Fitting a nanobody to a Salinicola DUF1654 protein

This site poses a mixed chemical problem. Its helices and loops place hydrophobic side chains among glutamines, glutamates and several arginines, so a binder must cover greasy surface while accommodating polar and charged neighbours. The target is a DUF1654 domain-containing protein from Salinicola, possibly one domain of it, and the binder is a nanobody.

Target sequence: MILAFPSPYERLSRRVSRAIQATVQHRRQQLVIVRQPGETQDDWSRLMTRLAREAAMSVISITADDVLLSWRAQATESA

Starting nanobody: QVQLVESGGGLVQPGGSLRLSCAASRSISSVFFLGWYRQAPGKERESVASHLINIGITYADSVKGRFTISRDNAKNTVYLQMNSLKPEDTAVYYCTTVNKRTKRLSWGQGTQVTVSS

This is the structural model for those sequences.
């Protein structure tokens, strides 16, 4: 019997979830995620949409393969 | 501001079980992240388990198959079921939430778990 392996989408989701977990551990509210070889555009877009919807994250493209995920409340800067 | 209070820690023999509870002062139905972290004396805090709501649950490799994160929204409580406990699990355990709307991170004050023969 071959144990079921997580799908590519599930592996991507777990990788990003671990990164968010570490960000919270360090009391930060944003991180850069780099798309890895083997992660399809469809899976990537699906996950980013879910993060924006379910976690209300800002998803900001930096490059074709880099995204800033942020859940920071924008602080008002003093003059 | 959400206050988190952990309970259920204690002294237990290797192989034993404990269930940690994390009671929140406000509804947890609006959080996007629930987490359990631990810190042993002289070590940095490390992640144990997390639930990114409607996205996924993640465990540290050292606790996979032994620990289970869960929640009860009606009771505003997060749980960590810990089975097959080992001396290496000895630490103060902390509960964490991040609110979806306010973006606020909340941490509990911790509960001690000691696994010793």
């Amino acid at each position: 019997m071959i144990l079921a392996f997580p799908s590519p989408y599930e592996r991507l989701s777990r990788r990003v979830s671990r990164a968010i977990q570490a960000t919270v551990q360090h009391r930060r509210q944003q991180l850069v995620i780099v798309r890895q070889p083997g992660e399809t555009q469809d899976d990537w877009s699906r996950l980013m949409t879910r993060l924006a919807r379910e976690a209300a994250m800002s998803v900001i493209s930096i490059t074709a393969d880099d995204v800033l995920l942020s859940w920071r409340a924008q602080a008002t800067e003093s003059a | 501001q959400v206050q988190l209070v952990e309970s259920g820690g204690g002294l237990v023999q290797p192989g034993g079980s404990l269930r940690l509870s994390c009671a929140a002062s406000r509804s947890i139905s609006s959080v996007f992240f629930l987490g359990w972290y631990r810190q042993a004396p002289g070590k940095e805090r490390e992640s144990v388990a997390s639930h990114l709501i409607n996205i996924g649950i993640t465990y540290a490799d050292s606790v996979k198959g032994r620990f289970t994160i869960s929640r009860d929204n009606a009771k505003n409580t997060v749980y960590l079921q810990m089975n097959s406990l080992k001396p290496e699990d000895t630490a103060v355990y902390y509960c964490t939430t991040v609110n979806k709307r306010t973006k606020r991170l909340s941490w509990g004050q911790g509960t001690q778990v000691t696994v010793s023969s």

Residues are numbered sequentially along each chain, not by an antibody scheme. Every structure and outcome here is a computed view of the interface, not a laboratory finding. Each mutant is compared with the parent sequence, the best design up to that point, and all mutations are in the binder.

1. Is the Asn54→Gly, Val98→Ile mutant a predicted improvement in binding? Result: Yes, an improvement. In CDR2, Gly54 gives up asparagine's side-chain hydrogen bond to target Glu54 but keeps the backbone bond to target Arg50. In CDR3, the larger Ile98 still touches target Val24 and now reaches Trp71. Extra hydrophobic contact may help, although neither mutation is tested alone. Both are carried forward.

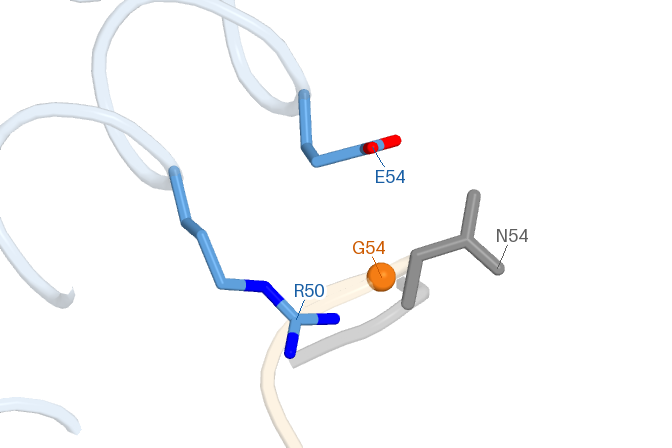
Asn54→Gly beside target Arg50 and Glu54, with old side chains gray, new ones orange and target residues blue. In every panel, a dashed line is a polar contact in that particular model; a bond that most other predictions lack is treated as absent in the text.

2. Do Ile55→Gly and Lys100→Arg make the nanobody bind better? Result: No, predicted binding is far worse. The mutant has no reliable docking position. In the parent, CDR2's Ile55 rests against target Leu47, Arg50 and Leu51, while CDR3's Lys100 hydrogen-bonds to the backbone of target Arg53 and Glu54. Arginine keeps the charge, whereas glycine removes a whole hydrophobic side chain, a plausible but unproven cause.

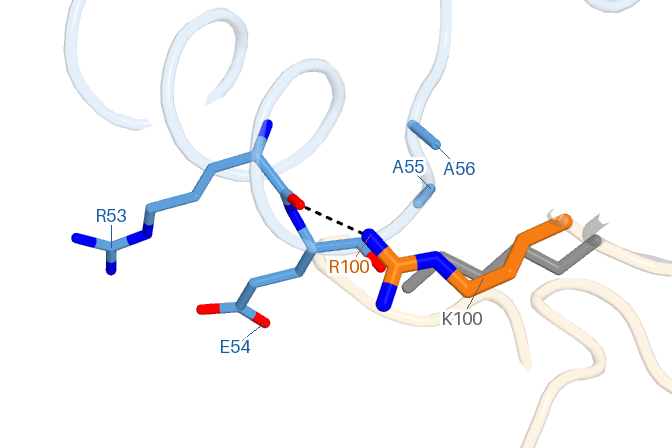
Lys100→Arg beside target Arg53, Glu54, Ala55 and Ala56.

3. Is the Tyr59→Gln mutant predicted to be a poorer binder than the parent sequence? Result: Yes, a poorer binder. Either side chain at this CDR2 position only grazes target Arg18, so the contacts do not explain the loss.

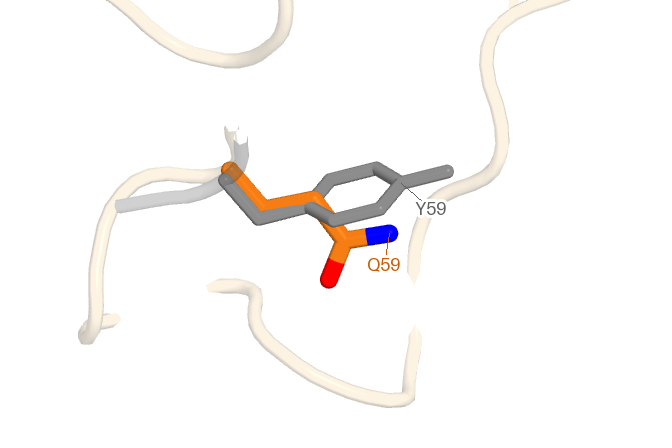
Tyr59→Gln, with no target residue near enough to be drawn.

4. What happens to predicted binding with Leu105→Gln? Result: It probably improves. Leu105 in CDR3 lies against target Arg27, whereas glutamine just brushes target Val24. The binder's framework Ser47 also gains a hydrogen bond to target Gln25, and its Lys64 is no longer near the like-charged target Arg14. A polar residue may suit this arginine's surroundings better. Gln105 joins the parent sequence.

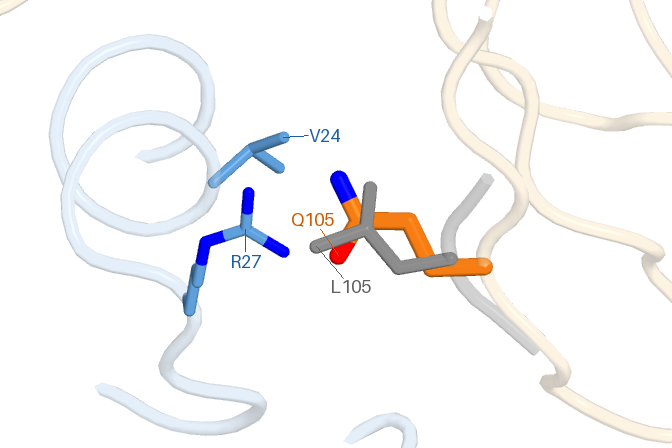
Leu105→Gln beside target Val24 and Arg27.

5. Does the Leu52→Arg, Lys103→Gln mutant improve predicted binding? Result: No, it is a large regression. No convincing complex emerges. The parent's Leu52, in CDR2, touches target Ser17. Its Lys103, in CDR3, hydrogen-bonds to the backbone of target Ala56 and lies along Trp71, Arg72 and Ala73. Adding a bulky charge at one position or shortening the other could each be responsible.

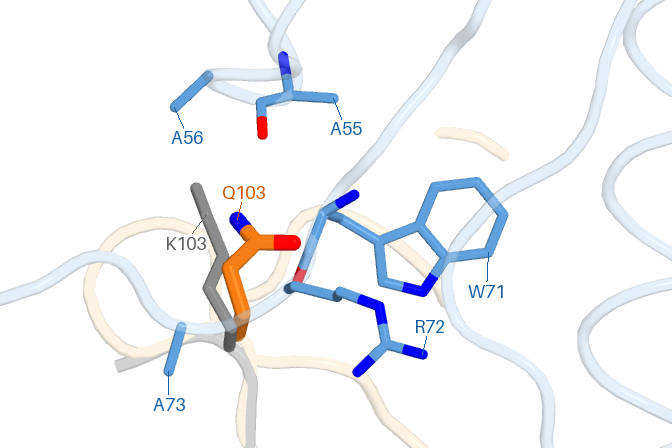
Overlay of Lys103→Gln near target Ala56, Trp71, Arg72 and Ala73.

6. Do Ser50→Arg and Ile98→Leu strengthen predicted binding? Result: No, it falls sharply. The binder cannot be placed with confidence. The parent's small Ser50, in CDR2, hydrogen-bonds to target Gln21, and arginine may not fit there. Leucine's different branching could also disturb the contact between Ile98 and target Trp71.

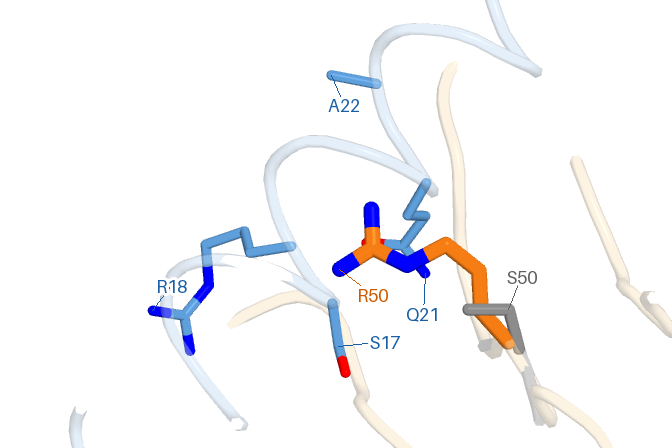
Overlay of Ser50→Arg near target Ser17, Arg18, Gln21 and Ala22.

7. Is the Ser50→Arg, Leu52→Met mutant expected to bind more poorly than the parent? Result: Yes, far more poorly. It docks differently, with these positions leaving target Gln21 and Ser17. The binder's Arg50 forms a salt bridge with target Asp66, and Met52 meets target Leu31 and Val32. Attractive contacts in another pose need not compensate for the original interface.

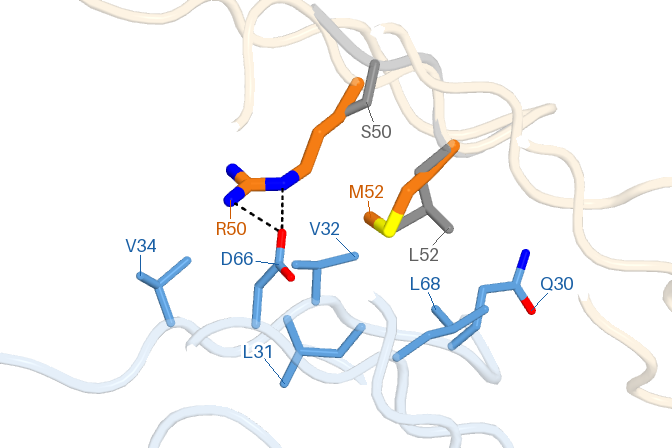
Overlay of Leu52→Met and Ser50→Arg near target Leu31, Val32 and Asp66.

8. What happens to modelled binding with Phe33→Met and Ser50→Thr? Result: It probably deteriorates greatly. Phe33 in CDR1 covers target Ile20, Gln21 and Val24, but methionine keeps only Val24. Thr50 loses serine's hydrogen bond to target Gln21. Framework Tyr37 and Arg45 also lose hydrogen bonds, to target Gln21 and Gln25 respectively. The grip on this helix seems to loosen, though the blame cannot be divided.

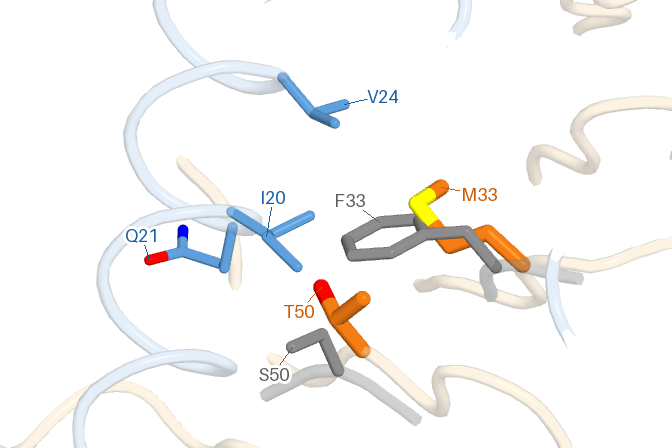
Phe33→Met and Ser50→Thr beside target Ile20, Gln21 and Val24.

9. Is the Leu52→Arg, Lys100→Arg mutant a predicted improvement? Result: No, a large regression. Without a dependable pose, the parent's contacts from Leu52 to target Ser17 and from Lys100 to target Arg53 through Ala56 have no counterparts to inspect. Both mutants carrying Arg52 fare badly, hinting that a long, charged side chain is unwelcome there.

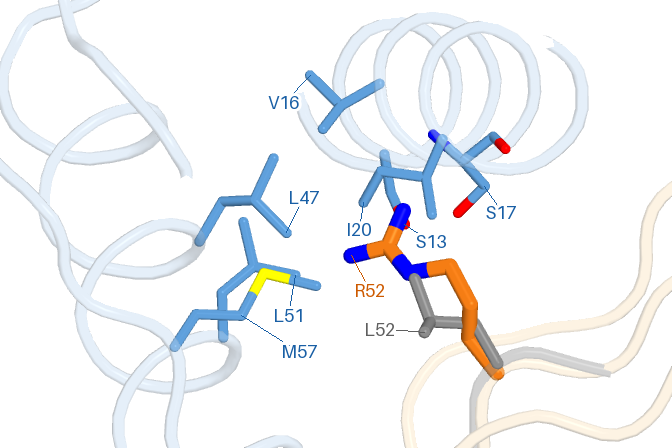
Overlay of Leu52→Arg near target Ser17, Ile20, Leu51 and Met57.

10. Does Ser50→Arg alone make the nanobody bind better? Result: No, predicted binding is much worse. The hydrogen bond to target Gln21 disappears, and the binder again relocates, setting its arginine against target Val32 and Asp66. This mutation is thus enough to upset the pose, probably because the position needs a small side chain.

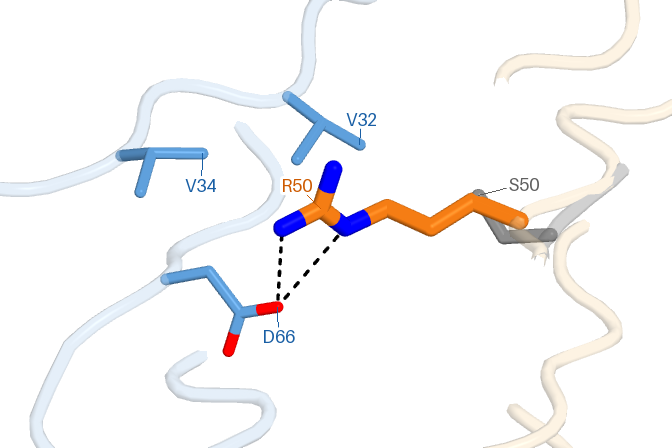
Overlay of Ser50→Arg near target Val32, Val34 and Asp66.

11. Is the Phe32→Leu, Lys100→Arg mutant a poorer binder in the predictions? Result: Yes, a poorer binder. Phe32 in CDR1 fits against target Ala55, Met57 and Trp71, while leucine only skims Ala55 and Trp71. Arg100 preserves both backbone hydrogen bonds, although it touches less of the target. Losing the aromatic ring looks the likelier cause.

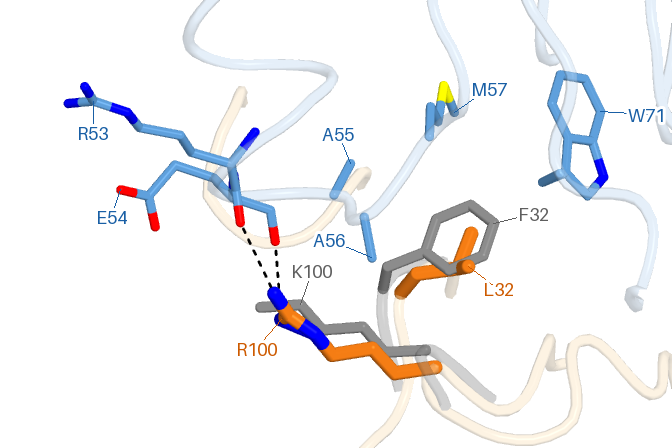
Lys100→Arg and Phe32→Leu beside target Glu54, Ala55, Met57 and Trp71.

12. What happens to predicted binding with Thr58→Val and Gln105→Glu? Result: It probably improves. In CDR2, Val58 loses a backbone hydrogen bond to target Gln21 but extends its contact from Arg18 and Gln21 to Arg14 and Ser17. Glu105 forms a salt bridge with target Arg27, which neutral glutamine cannot do. This mutant alone cannot separate the two effects, and both mutations are carried forward.

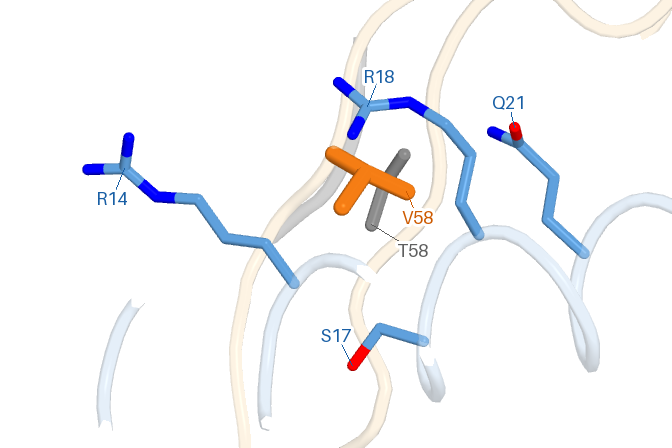
Thr58→Val beside target Arg14, Ser17, Arg18 and Gln21.

13. Does the Ile55→Arg, Thr96→Arg mutant improve expected binding? Result: No, it is a large regression. Its placement is too uncertain to interpret. The parent's Ile55 nestles against target Arg50, Leu51 and Glu54, while Thr96 in CDR3 has only glancing contact with target Val24. Two more bulky cations may be hard to accommodate on an arginine-rich surface.

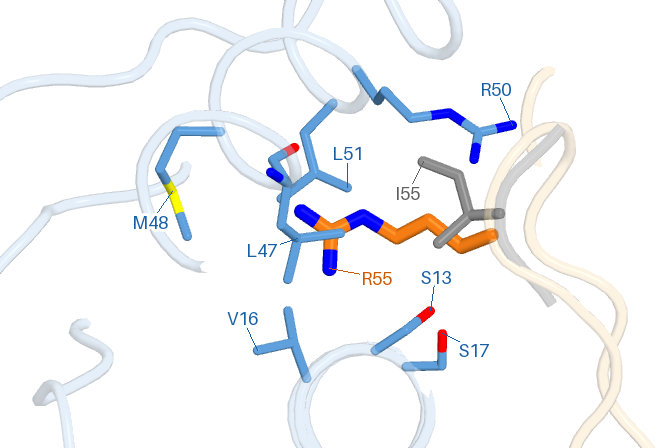
Overlay of Ile55→Arg near target Ser13, Leu47, Arg50 and Leu51.

14. Do Phe32→Leu and Ile98→Pro raise predicted binding? Result: No, it drops steeply. No credible binding mode is found. Both original side chains touch target Trp71, so the mutations may weaken the same hydrophobic cluster. Proline could also distort the CDR3 backbone.

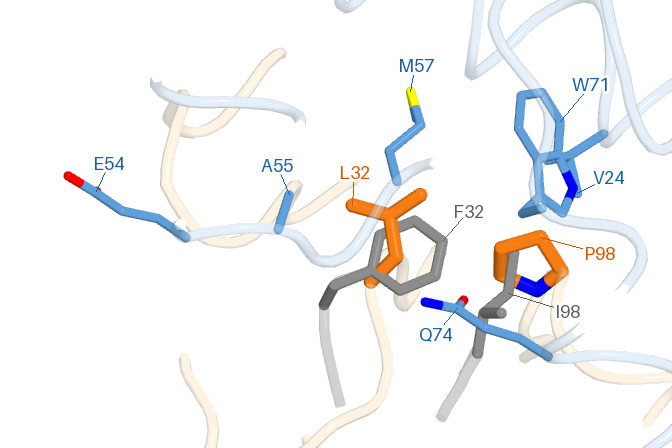
Phe32→Leu and Ile98→Pro near target Val24, Ala55, Met57 and Trp71.

15. Is the Leu52→Glu mutant predicted to be a poorer binder? Result: Yes, a much poorer one. Glutamate gains a hydrogen bond to target Ser17, but the pose shifts. The binder's Phe32 loses target Trp71, and its Phe33 loses target Ile20 and Val24. Taken with the arginine mutants, this suggests that position 52 tolerates neither charge.

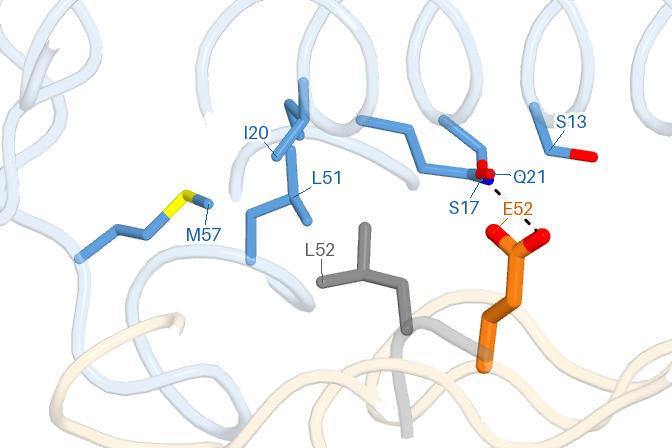
Leu52→Glu near target Ser17, Ile20, Leu51 and Met57.

16. What happens to computed binding with Phe32→Leu and Glu105→Leu? Result: It probably deteriorates greatly. Leu32 keeps target Ala55 but loses Met57 and Trp71. Leu105 exchanges the salt bridge with target Arg27 for contact with Val24. Hydrophobic and electrostatic contacts go together, and both losses may matter.

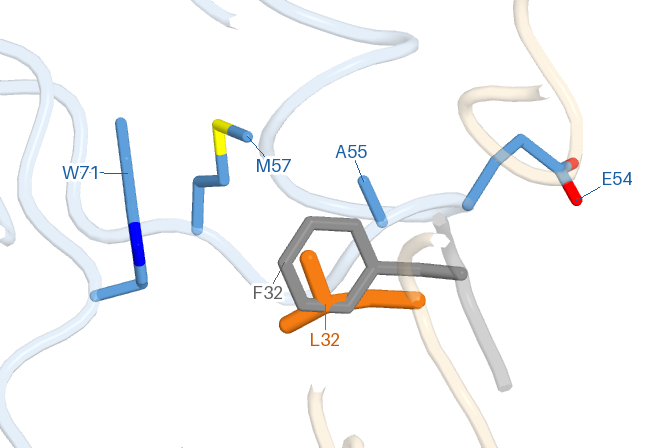
Phe32→Leu near target Ala55, Met57 and Trp71.

17. Is the Glu105→Ile mutant a predicted improvement? Result: No, a regression. Isoleucine touches target Gln29 but cannot pair with Arg27. This single mutation supports the inference that position 105 prefers polarity or negative charge to a hydrophobic side chain.

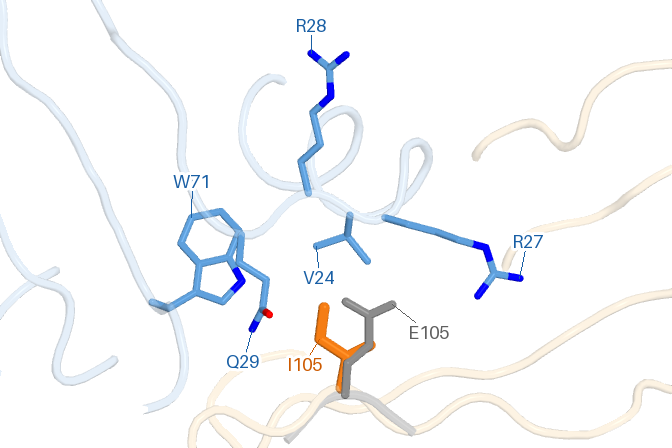
Glu105→Ile near target Val24, Arg27 and Gln29.

18. Does Lys100→Arg alone make the nanobody bind better? Result: No, predicted binding stays about the same. Arginine touches less surface but retains the hydrogen bonds to the backbone of target Arg53 and Glu54. Either cation appears to serve, which points to the accompanying mutations as the trouble in mutants 2, 9 and 11. The parent keeps Lys100.

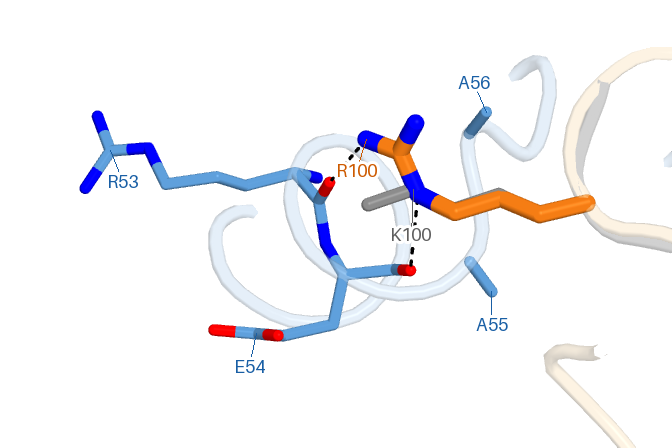
Lys100→Arg beside target Arg53, Glu54, Ala55 and Ala56.

19. Is the Val58→Thr mutant a poorer binder than the parent? Result: No, it is predicted to be about equivalent. Threonine restores the backbone hydrogen bond to target Gln21 and gives up contact with Arg14 and Ser17. The even trade suggests that Glu105 supplies most of the gain in mutant 12. Val58 stays.

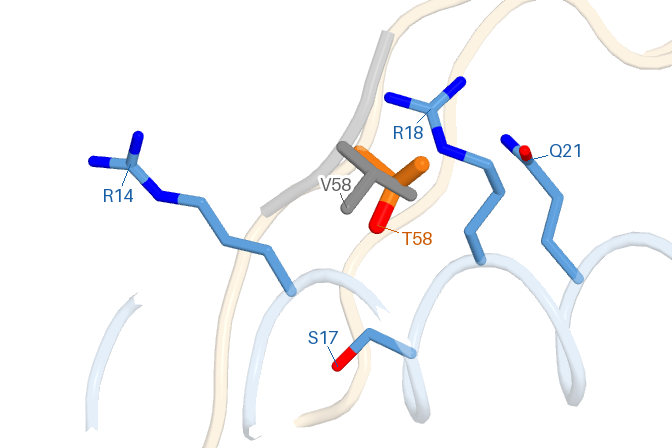
Val58→Thr beside target Arg14, Ser17, Arg18 and Gln21.

The best design overall is mutant 12, which differs from the start by Asn54→Gly, Thr58→Val, Val98→Ile and Leu105→Glu. Its interface is confidently modelled, and it is predicted to bind far better than the starting nanobody.

Final sequence: QVQLVESGGGLVQPGGSLRLSCAASRSISSVFFLGWYRQAPGKERESVASHLIGIGIVYADSVKGRFTISRDNAKNTVYLQMNSLKPEDTAVYYCTTINKRTKRESWGQGTQVTVSS

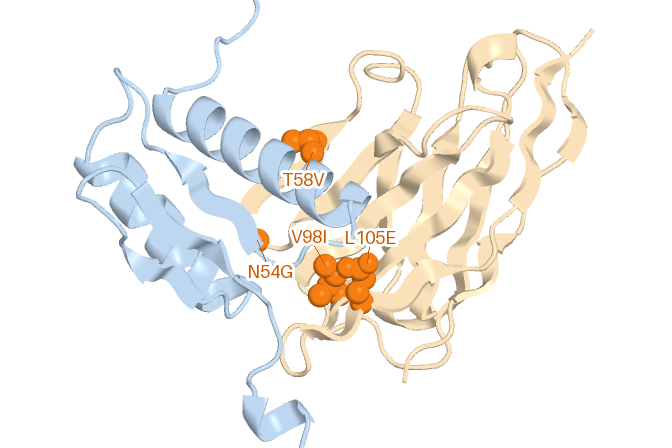
The final complex, with the target pale blue, the binder pale orange and side chains that differ from the start shown as orange spheres.

What does this target want from a binder? The predictions favor a hydrophobic centre: Phe32 against target Ala55, Met57 and Trp71, Phe33 against target Ile20, Gln21 and Val24, Ile98 against target Trp71, and Ile55 against target Leu51. Most evidence for these comes from paired mutations. They also favor small, polar Ser50 at target Gln21, uncharged Leu52 at target Ser17, and acidic Glu105 opposite target Arg27. Binder position 100 accepts lysine or arginine, and position 58 valine or threonine. Tyr59 is worth keeping despite its minimal contact, and Lys103 has no favored replacement.

The predictions disfavor bulk at binder position 50, charge at 52, hydrophobic residues at 105, and replacing either CDR1 phenylalanine. A new hydrogen bond or salt bridge is a poor bargain here when it comes at the cost of the pose.